# Side-chain substitutions in a minibinder for an Acidobacteriota LEA-2 protein

How does a small protein grip a surface that offers both backbone hydrogen bonds and greasy side chains? The site considered here combines a strand, a leucine- and proline-rich loop and a largely nonpolar helix face, so a binder must satisfy polar groups while covering hydrocarbon of varied shape. The target is a late embryogenesis abundant protein with an LEA-2 subgroup domain, from an Acidobacteriota bacterium. All structures and binding effects below are computed, and none has been measured.

Target sequence, possibly one domain of the protein: MKHTLVYSSLLAVLSLSGCSSLGNLNIINPSYSLREVRPRVNLALPPSIDFDFTVGVDNPNTVALRLDRFDFDLLINNNPVLRNVRSDQGIHIPARGIGDVHLTSHVNYNEIRTIYREVAEVVQGNRARYEIRGNAYYNTPIGQMRFPVTVTR

Starting binder, 93 residues: NNDEEEVLELAKKVKISVEFDGGDRAKIKVKFGDEEQSETVYFPKKLRPKFLFGMDKELRKILRKKGLSAKEILQQIVDYVKEMVKEDEEEEQ

In the starting model, binder Ile16 and Val18 in strand 1 form backbone hydrogen bonds with target Leu43 and Val41, respectively. The binder's helix 1 meets target Leu45, while its helix 2 spans the target's strand, loop and helix. Each mutant is made from, and compared with, the best design so far, called the working design. All substitutions are in the binder.

## Ser17Glu/Lys27Leu

Ser17, in strand 1, lies against target Arg40, while Lys27, in strand 2, has no steady contact with the target. Is Ser17Glu/Lys27Leu expected to enhance or reduce affinity?

It is expected to do neither, and the working design stays. Glu17 forms a salt bridge with Arg40, and Leu27 remains out of contact. The charge pair may repay little more than the cost of pulling both groups away from water.

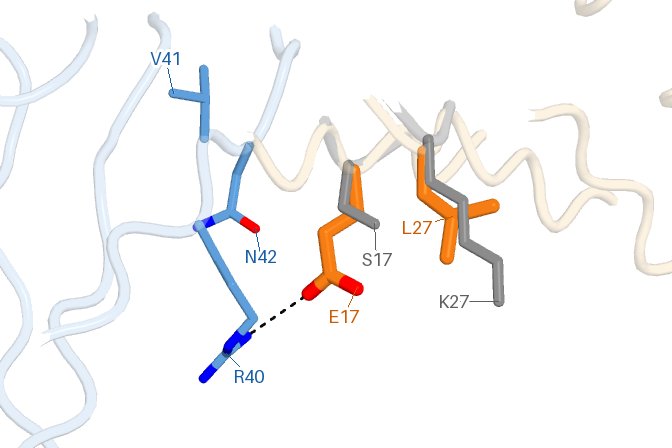
Ser17Glu/Lys27Leu near target Arg40, Val41 and Asn42, with old side chains in gray, new ones in orange and target residues in blue. In every panel, a dashed line is a polar contact in that particular model; some don't hold up in repeat predictions, and the text doesn't count them.

## Lys45Glu/Phe53Leu

Both positions are in helix 2, where Lys45 touches target Gln124 and Phe53 covers target Ile112, Tyr116 and Val119. Is this mutant predicted to bind more strongly than the working design?

No, it is predicted to bind more weakly and is dropped. Glu45 still touches Gln124, but Leu53 reaches only Tyr116, and binder Pro49 loses target Val123. Leucine probably covers this nonpolar face less well than an aromatic ring, although the charge reversal could also contribute.

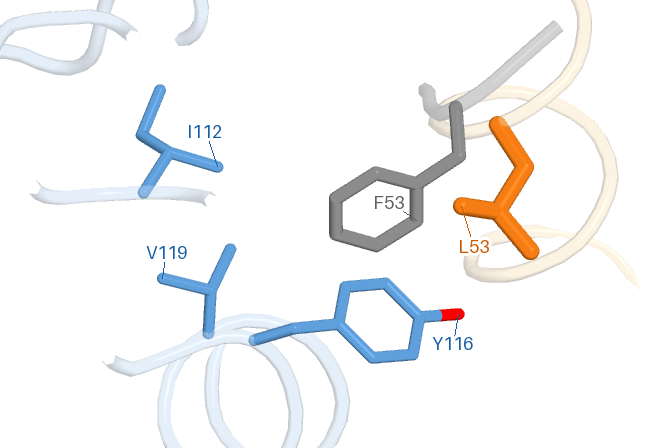
Phe53Leu beside target Ile112, Tyr116 and Val119.

## Leu8Glu

Leu8, in helix 1, rests against Leu45 of the target loop. Does Leu8Glu lose affinity in the model?

No, predicted affinity is preserved, and the working design is unchanged. Glu8 makes no steady target contact, which suggests that the original leucine pairing contributes little.

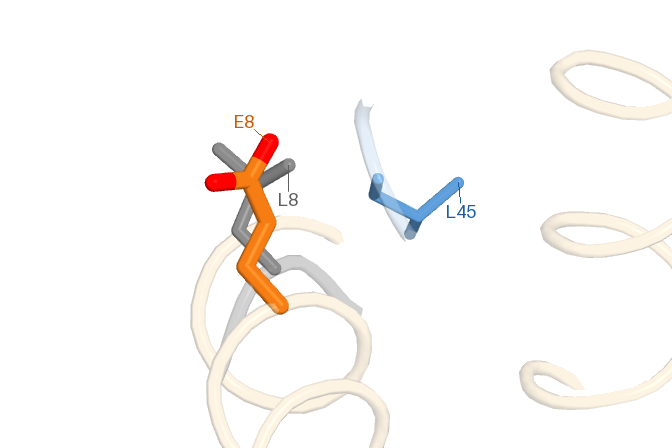
Leu8Glu near target Leu45.

## Leu8Ile

The same Leu8, next to target Leu45, now becomes its beta-branched isomer. Would you expect binding to get worse or better?

Most likely neither, by the prediction, so Leu8 stays. Ile8 also loses touch with Leu45. With charged and nonpolar replacements faring alike, this position appears peripheral.

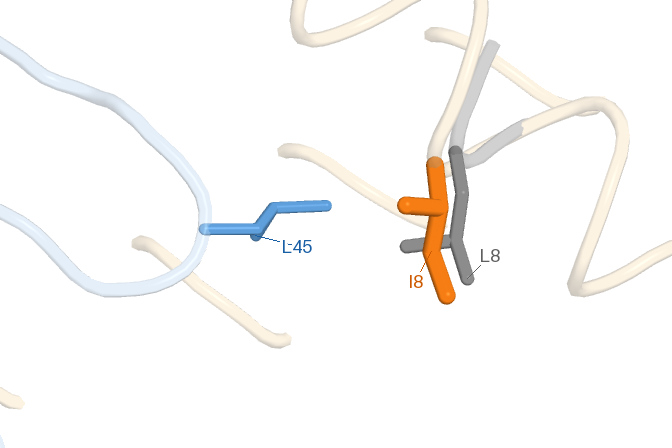
Leu8Ile near target Leu45.

## Leu8Met/Phe20Lys

Leu8 touches target Leu45, and Phe20, in strand 1, touches Val123 on the target helix. How does this mutant stack up against the working design on predicted binding?

It falls behind and is set aside. Met8 keeps the Leu45 contact, but Lys20 leaves Val123 and only grazes target Pro39. Binder Arg48 also loses its hold on Val123, and binder Pro49 loses target Ala120. New contacts do not make up the difference, among them a salt bridge from binder Glu19 to target Arg38 and a hydrogen bond from binder Leu47 to target Tyr116.

Given the tolerance at position 8, the likelier cause is placing a charge where a ring met nonpolar surface, though Phe20Lys is not tested alone.

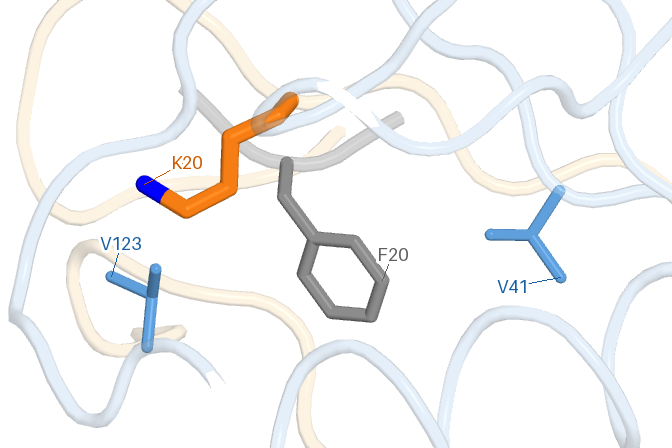
Phe20Lys beside target Val41 and Val123.

## Ile16Val

Ile16, in strand 1, meets target Leu43 with both its side chain and a backbone hydrogen bond. What is the predicted consequence of Ile16Val for binding?

Decline. Val16 keeps both interactions, while binder Phe53 loses target Val119. Valine is one carbon smaller and may fill the space beside Leu43 less snugly. Ile16 is retained.

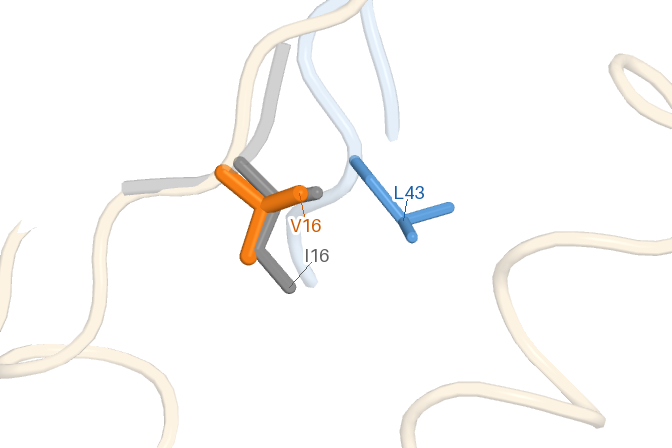
Ile16Val against target Leu43.

## Pro49Met

Pro49, in helix 2, sits against Ala120, Val123 and Gln124 of the target helix. Is Pro49Met expected to enhance or reduce affinity?

It is expected to enhance it, and this mutant becomes the working design. Met49 gives up Gln124 but keeps Ala120 and Val123 and extends to target Tyr116 and Val119. Its neighbors shift too: binder Leu52 moves from target Val41 to Ile112, and binder Phe53 trades Val119 for Tyr109 and Arg113. A long, flexible, nonpolar side chain can probably follow this helix face better than proline's compact ring.

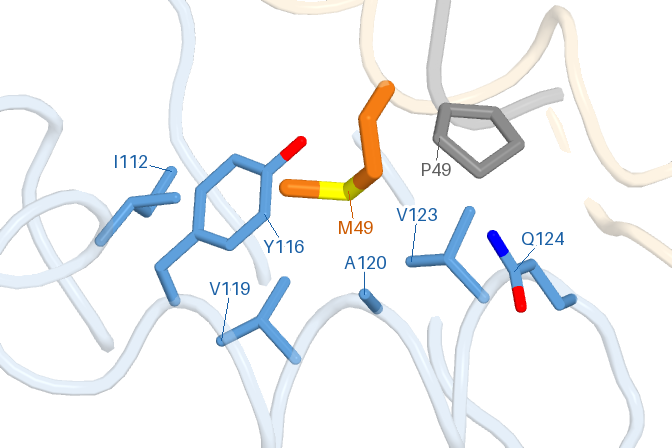
Pro49Met among target Ile112, Tyr116, Val119, Ala120, Val123 and Gln124.

## Ile16Met/Glu19Ile

In strand 1, Ile16 pairs with target Leu43 and Glu19 lies along target Arg40. Is this mutant a stronger binder than the working design in the model?

No, the two are predicted to be about equivalent, so neither substitution is kept. Met16 preserves the hydrogen bond and side-chain contact with Leu43, and Ile19 still touches Arg40. Methionine may supply enough bulk at 16, and a negative charge at 19 seems dispensable.

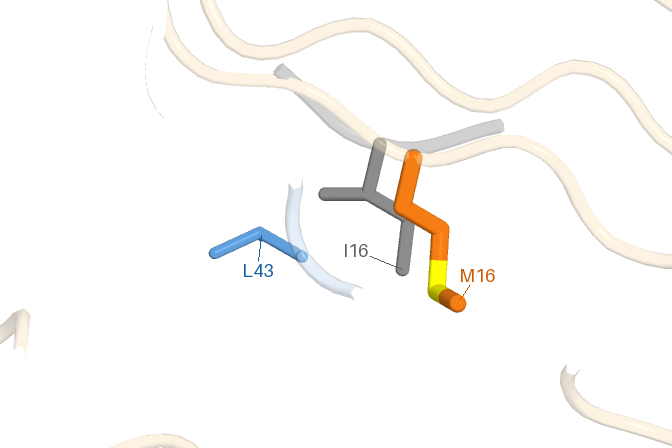
Ile16Met against target Leu43.

## Ile16Val with Met49 in place

Ile16, still bonded to and resting on target Leu43, is shortened to valine in the design that carries Met49. Is any affinity predicted to be lost?

Yes, the model again indicates a loss, and Ile16 stays. Val16 retains the same interactions, so the contacts alone do not explain the result. The repeat is consistent with a need for side-chain volume here.

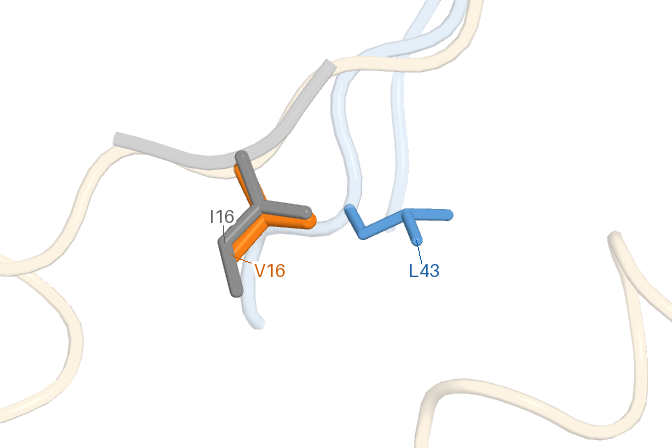
Ile16Val beside target Leu43 in the Met49 design.

## Arg48Pro/Met55Ala

In helix 2, Arg48 touches target Val123 and hydrogen-bonds to its backbone, while Met55 touches target Leu43. Does modelled binding get worse or better with this pair?

Most likely neither, and the working design stands. Pro48 lacks the hydrogen bond but lies against Val123 and target Gln124, and Ala55 still reaches Leu43. Binder Val18 loses its side-chain contact with Leu43, while binder Leu52 gains target Ile49 and binder Asp56 gains target Leu45. These gains and losses may roughly cancel.

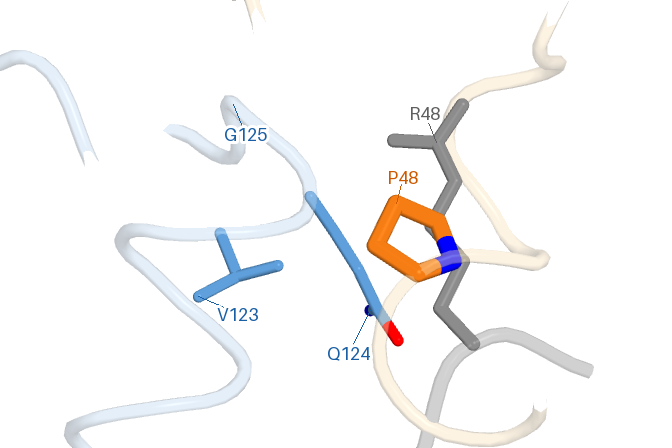
Arg48Pro near target Val123, Gln124 and Gly125.

## Phe20Tyr

In the working design, Phe20 bridges target Val41 and Val123. Where does Phe20Tyr stand against it on predicted binding?

It is roughly level and is not carried forward. Tyr20 loses Val41 but holds Val123. Keeping an aromatic ring against that valine may be enough, with no evident benefit from the hydroxyl.

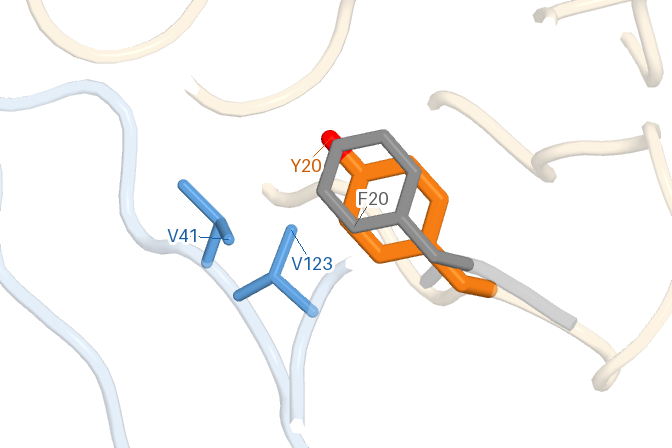
Phe20Tyr beside target Val41 and Val123.

## Glu19Asn

Glu19 runs alongside Arg40 on the target strand. What effect is Glu19Asn predicted to have on binding?

None. The shorter, neutral Asn19 only brushes target Pro39 and Arg40. As with isoleucine earlier, the result suggests that little depends on this side chain. Glu19 remains.

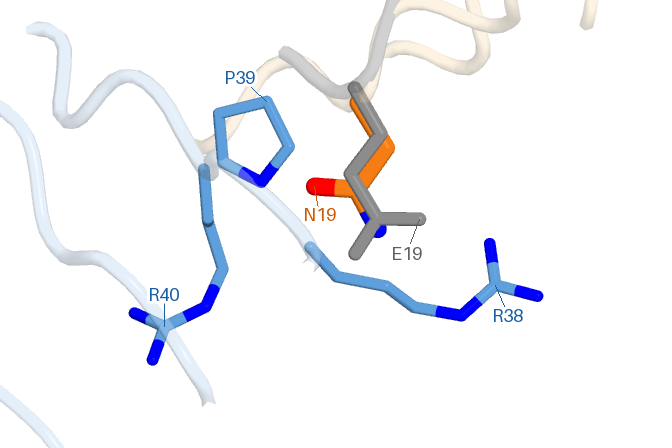
Glu19Asn near target Arg38, Pro39 and Arg40.

## Ile16Val/Leu59Asp

Ile16 meets target Leu43, and Leu59, in helix 2, touches both Leu43 and Leu45 of that loop. Should this pair be expected to enhance or reduce affinity?

It is expected to reduce it, and the mutant is discarded. Both new residues keep the old partners. A carboxylate between leucines is generally costly, but Ile16Val is already unfavorable alone, so the effect of Leu59Asp cannot be separated.

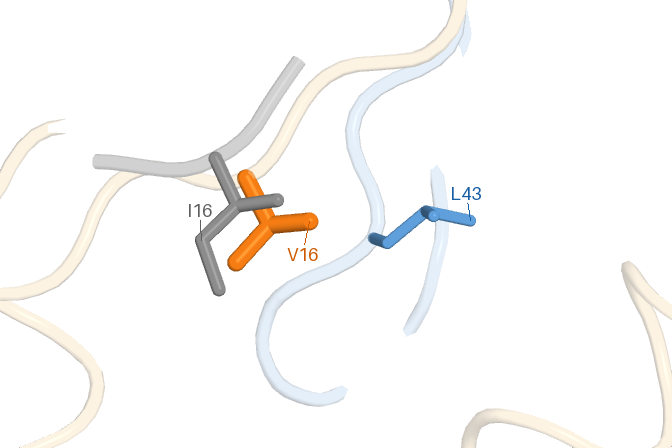
Ile16Val, from the double mutant, against target Leu43.

## Leu8Glu with Met49 in place

Leu8 still touches target Leu45 in the Met49 design. Does glutamate here give a stronger predicted binder?

No, it gives an essentially equivalent one, and Leu8 is kept. Glu8 again has no steady target contact, supporting the view that this edge of the interface matters little.

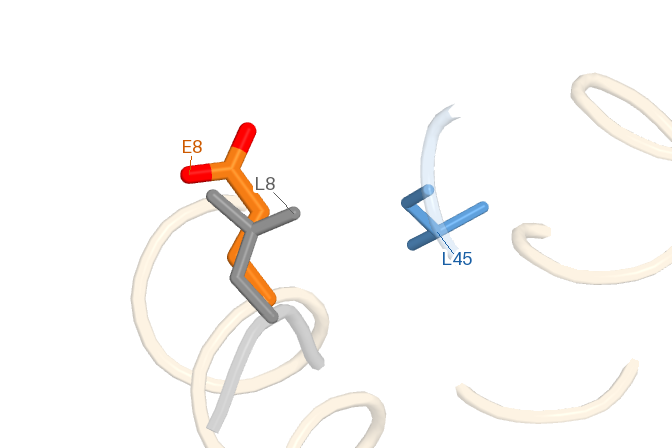
Leu8Glu near target Leu45 in the Met49 design.

## Arg48Met

Arg48 lies against target Val123 and donates a hydrogen bond to its backbone. Does Arg48Met lose affinity in the model?

Yes, a loss is predicted, so Arg48 stays. Met48 forms no such bond and touches target Pro39 and Val41 as well as Val123. Binder Phe20 moves off Val41 and Val123 onto Pro39, binder Lys45 loses target Gln124, and binder Leu52 picks up target Pro47 and Ile49.

The missing hydrogen bond is unlikely to be the whole explanation, because the Pro48 mutant also lacks it and holds level. Methionine may instead compete with Phe20 for the same surface.

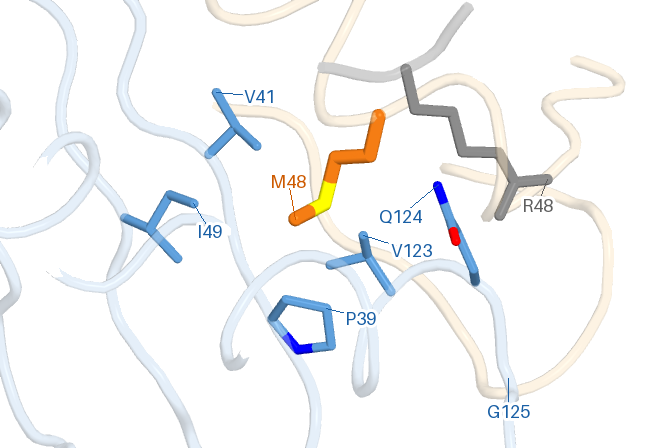
Arg48Met among target Pro39, Val41, Ile49, Val123, Gln124 and Gly125.

## Val14Ile/Leu52Ile

Val14, in a binder loop, has no steady target contact, while Leu52, in helix 2, touches target Ile112. Would you expect binding to get worse or better with isoleucine at both positions?

Better, according to the prediction, and this mutant becomes the working design. Ile14 stays clear of the target. Ile52 leaves Ile112 for target Val41 and Val123, and binder Asp56 gains target Pro46. Isoleucine's branching may fit better between the target's strand and helix, but Ile14 could help through the binder's own fold, and neither is tested alone.

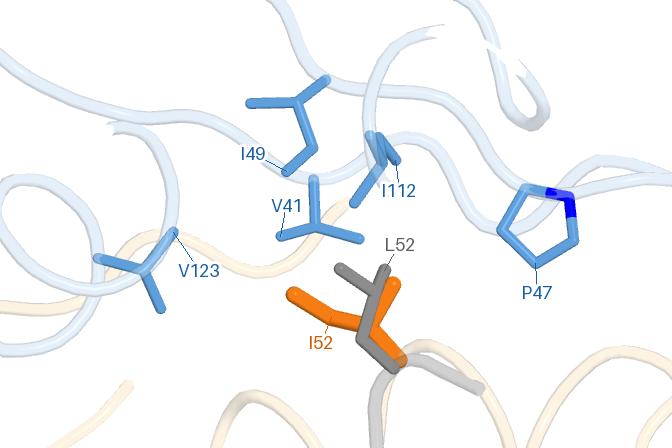
Leu52Ile among target Val41, Pro47, Ile49, Ile112 and Val123.

## The final design

The best design overall carries Val14Ile/Pro49Met/Leu52Ile. It is predicted to bind far better than the starting design, and its interface is modelled with confidence.

Final sequence: NNDEEEVLELAKKIKISVEFDGGDRAKIKVKFGDEEQSETVYFPKKLRMKFIFGMDKELRKILRKKGLSAKEILQQIVDYVKEMVKEDEEEEQ

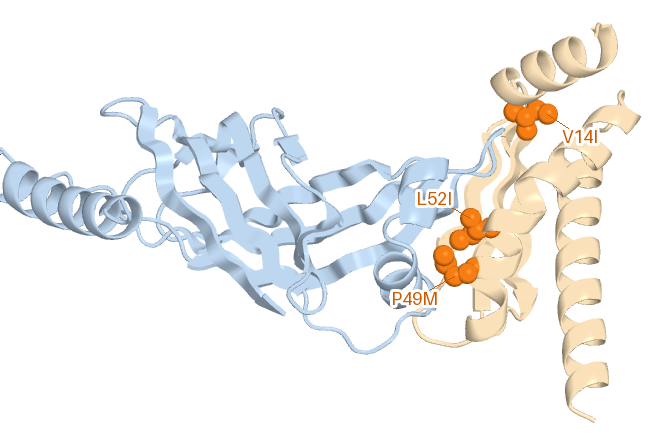
The whole final complex, with the target in pale blue, the binder in pale orange and side chains that differ from the start as orange spheres.

## What this target wants from a binder

The predictions favor nonpolar coverage built around a paired strand. Binder positions 16 and 18 supply backbone hydrogen bonds to target Leu43 and Val41, and position 16 suits isoleucine or perhaps methionine. Binder Phe51, Met55, Leu59 and Ile77 also surround Leu43, though their individual contributions are unresolved.

Against the target helix, the clearest preference is for methionine over proline at binder position 49, reaching target Tyr116, Val119, Ala120 and Val123. The favored arrangement adds phenylalanine at 53, an aromatic ring at 20, arginine at 48 and isoleucine at 52, the last adopted together with Ile14. Positions 8, 17 and 19 appear tolerant, and a salt bridge to target Arg40 brings no evident gain.

The models argue against valine at 16 and methionine at 48. Lysine at 20, glutamate at 45, leucine at 53 and aspartate at 59 also deserve caution, although each appears only within a double mutant predicted to bind more weakly.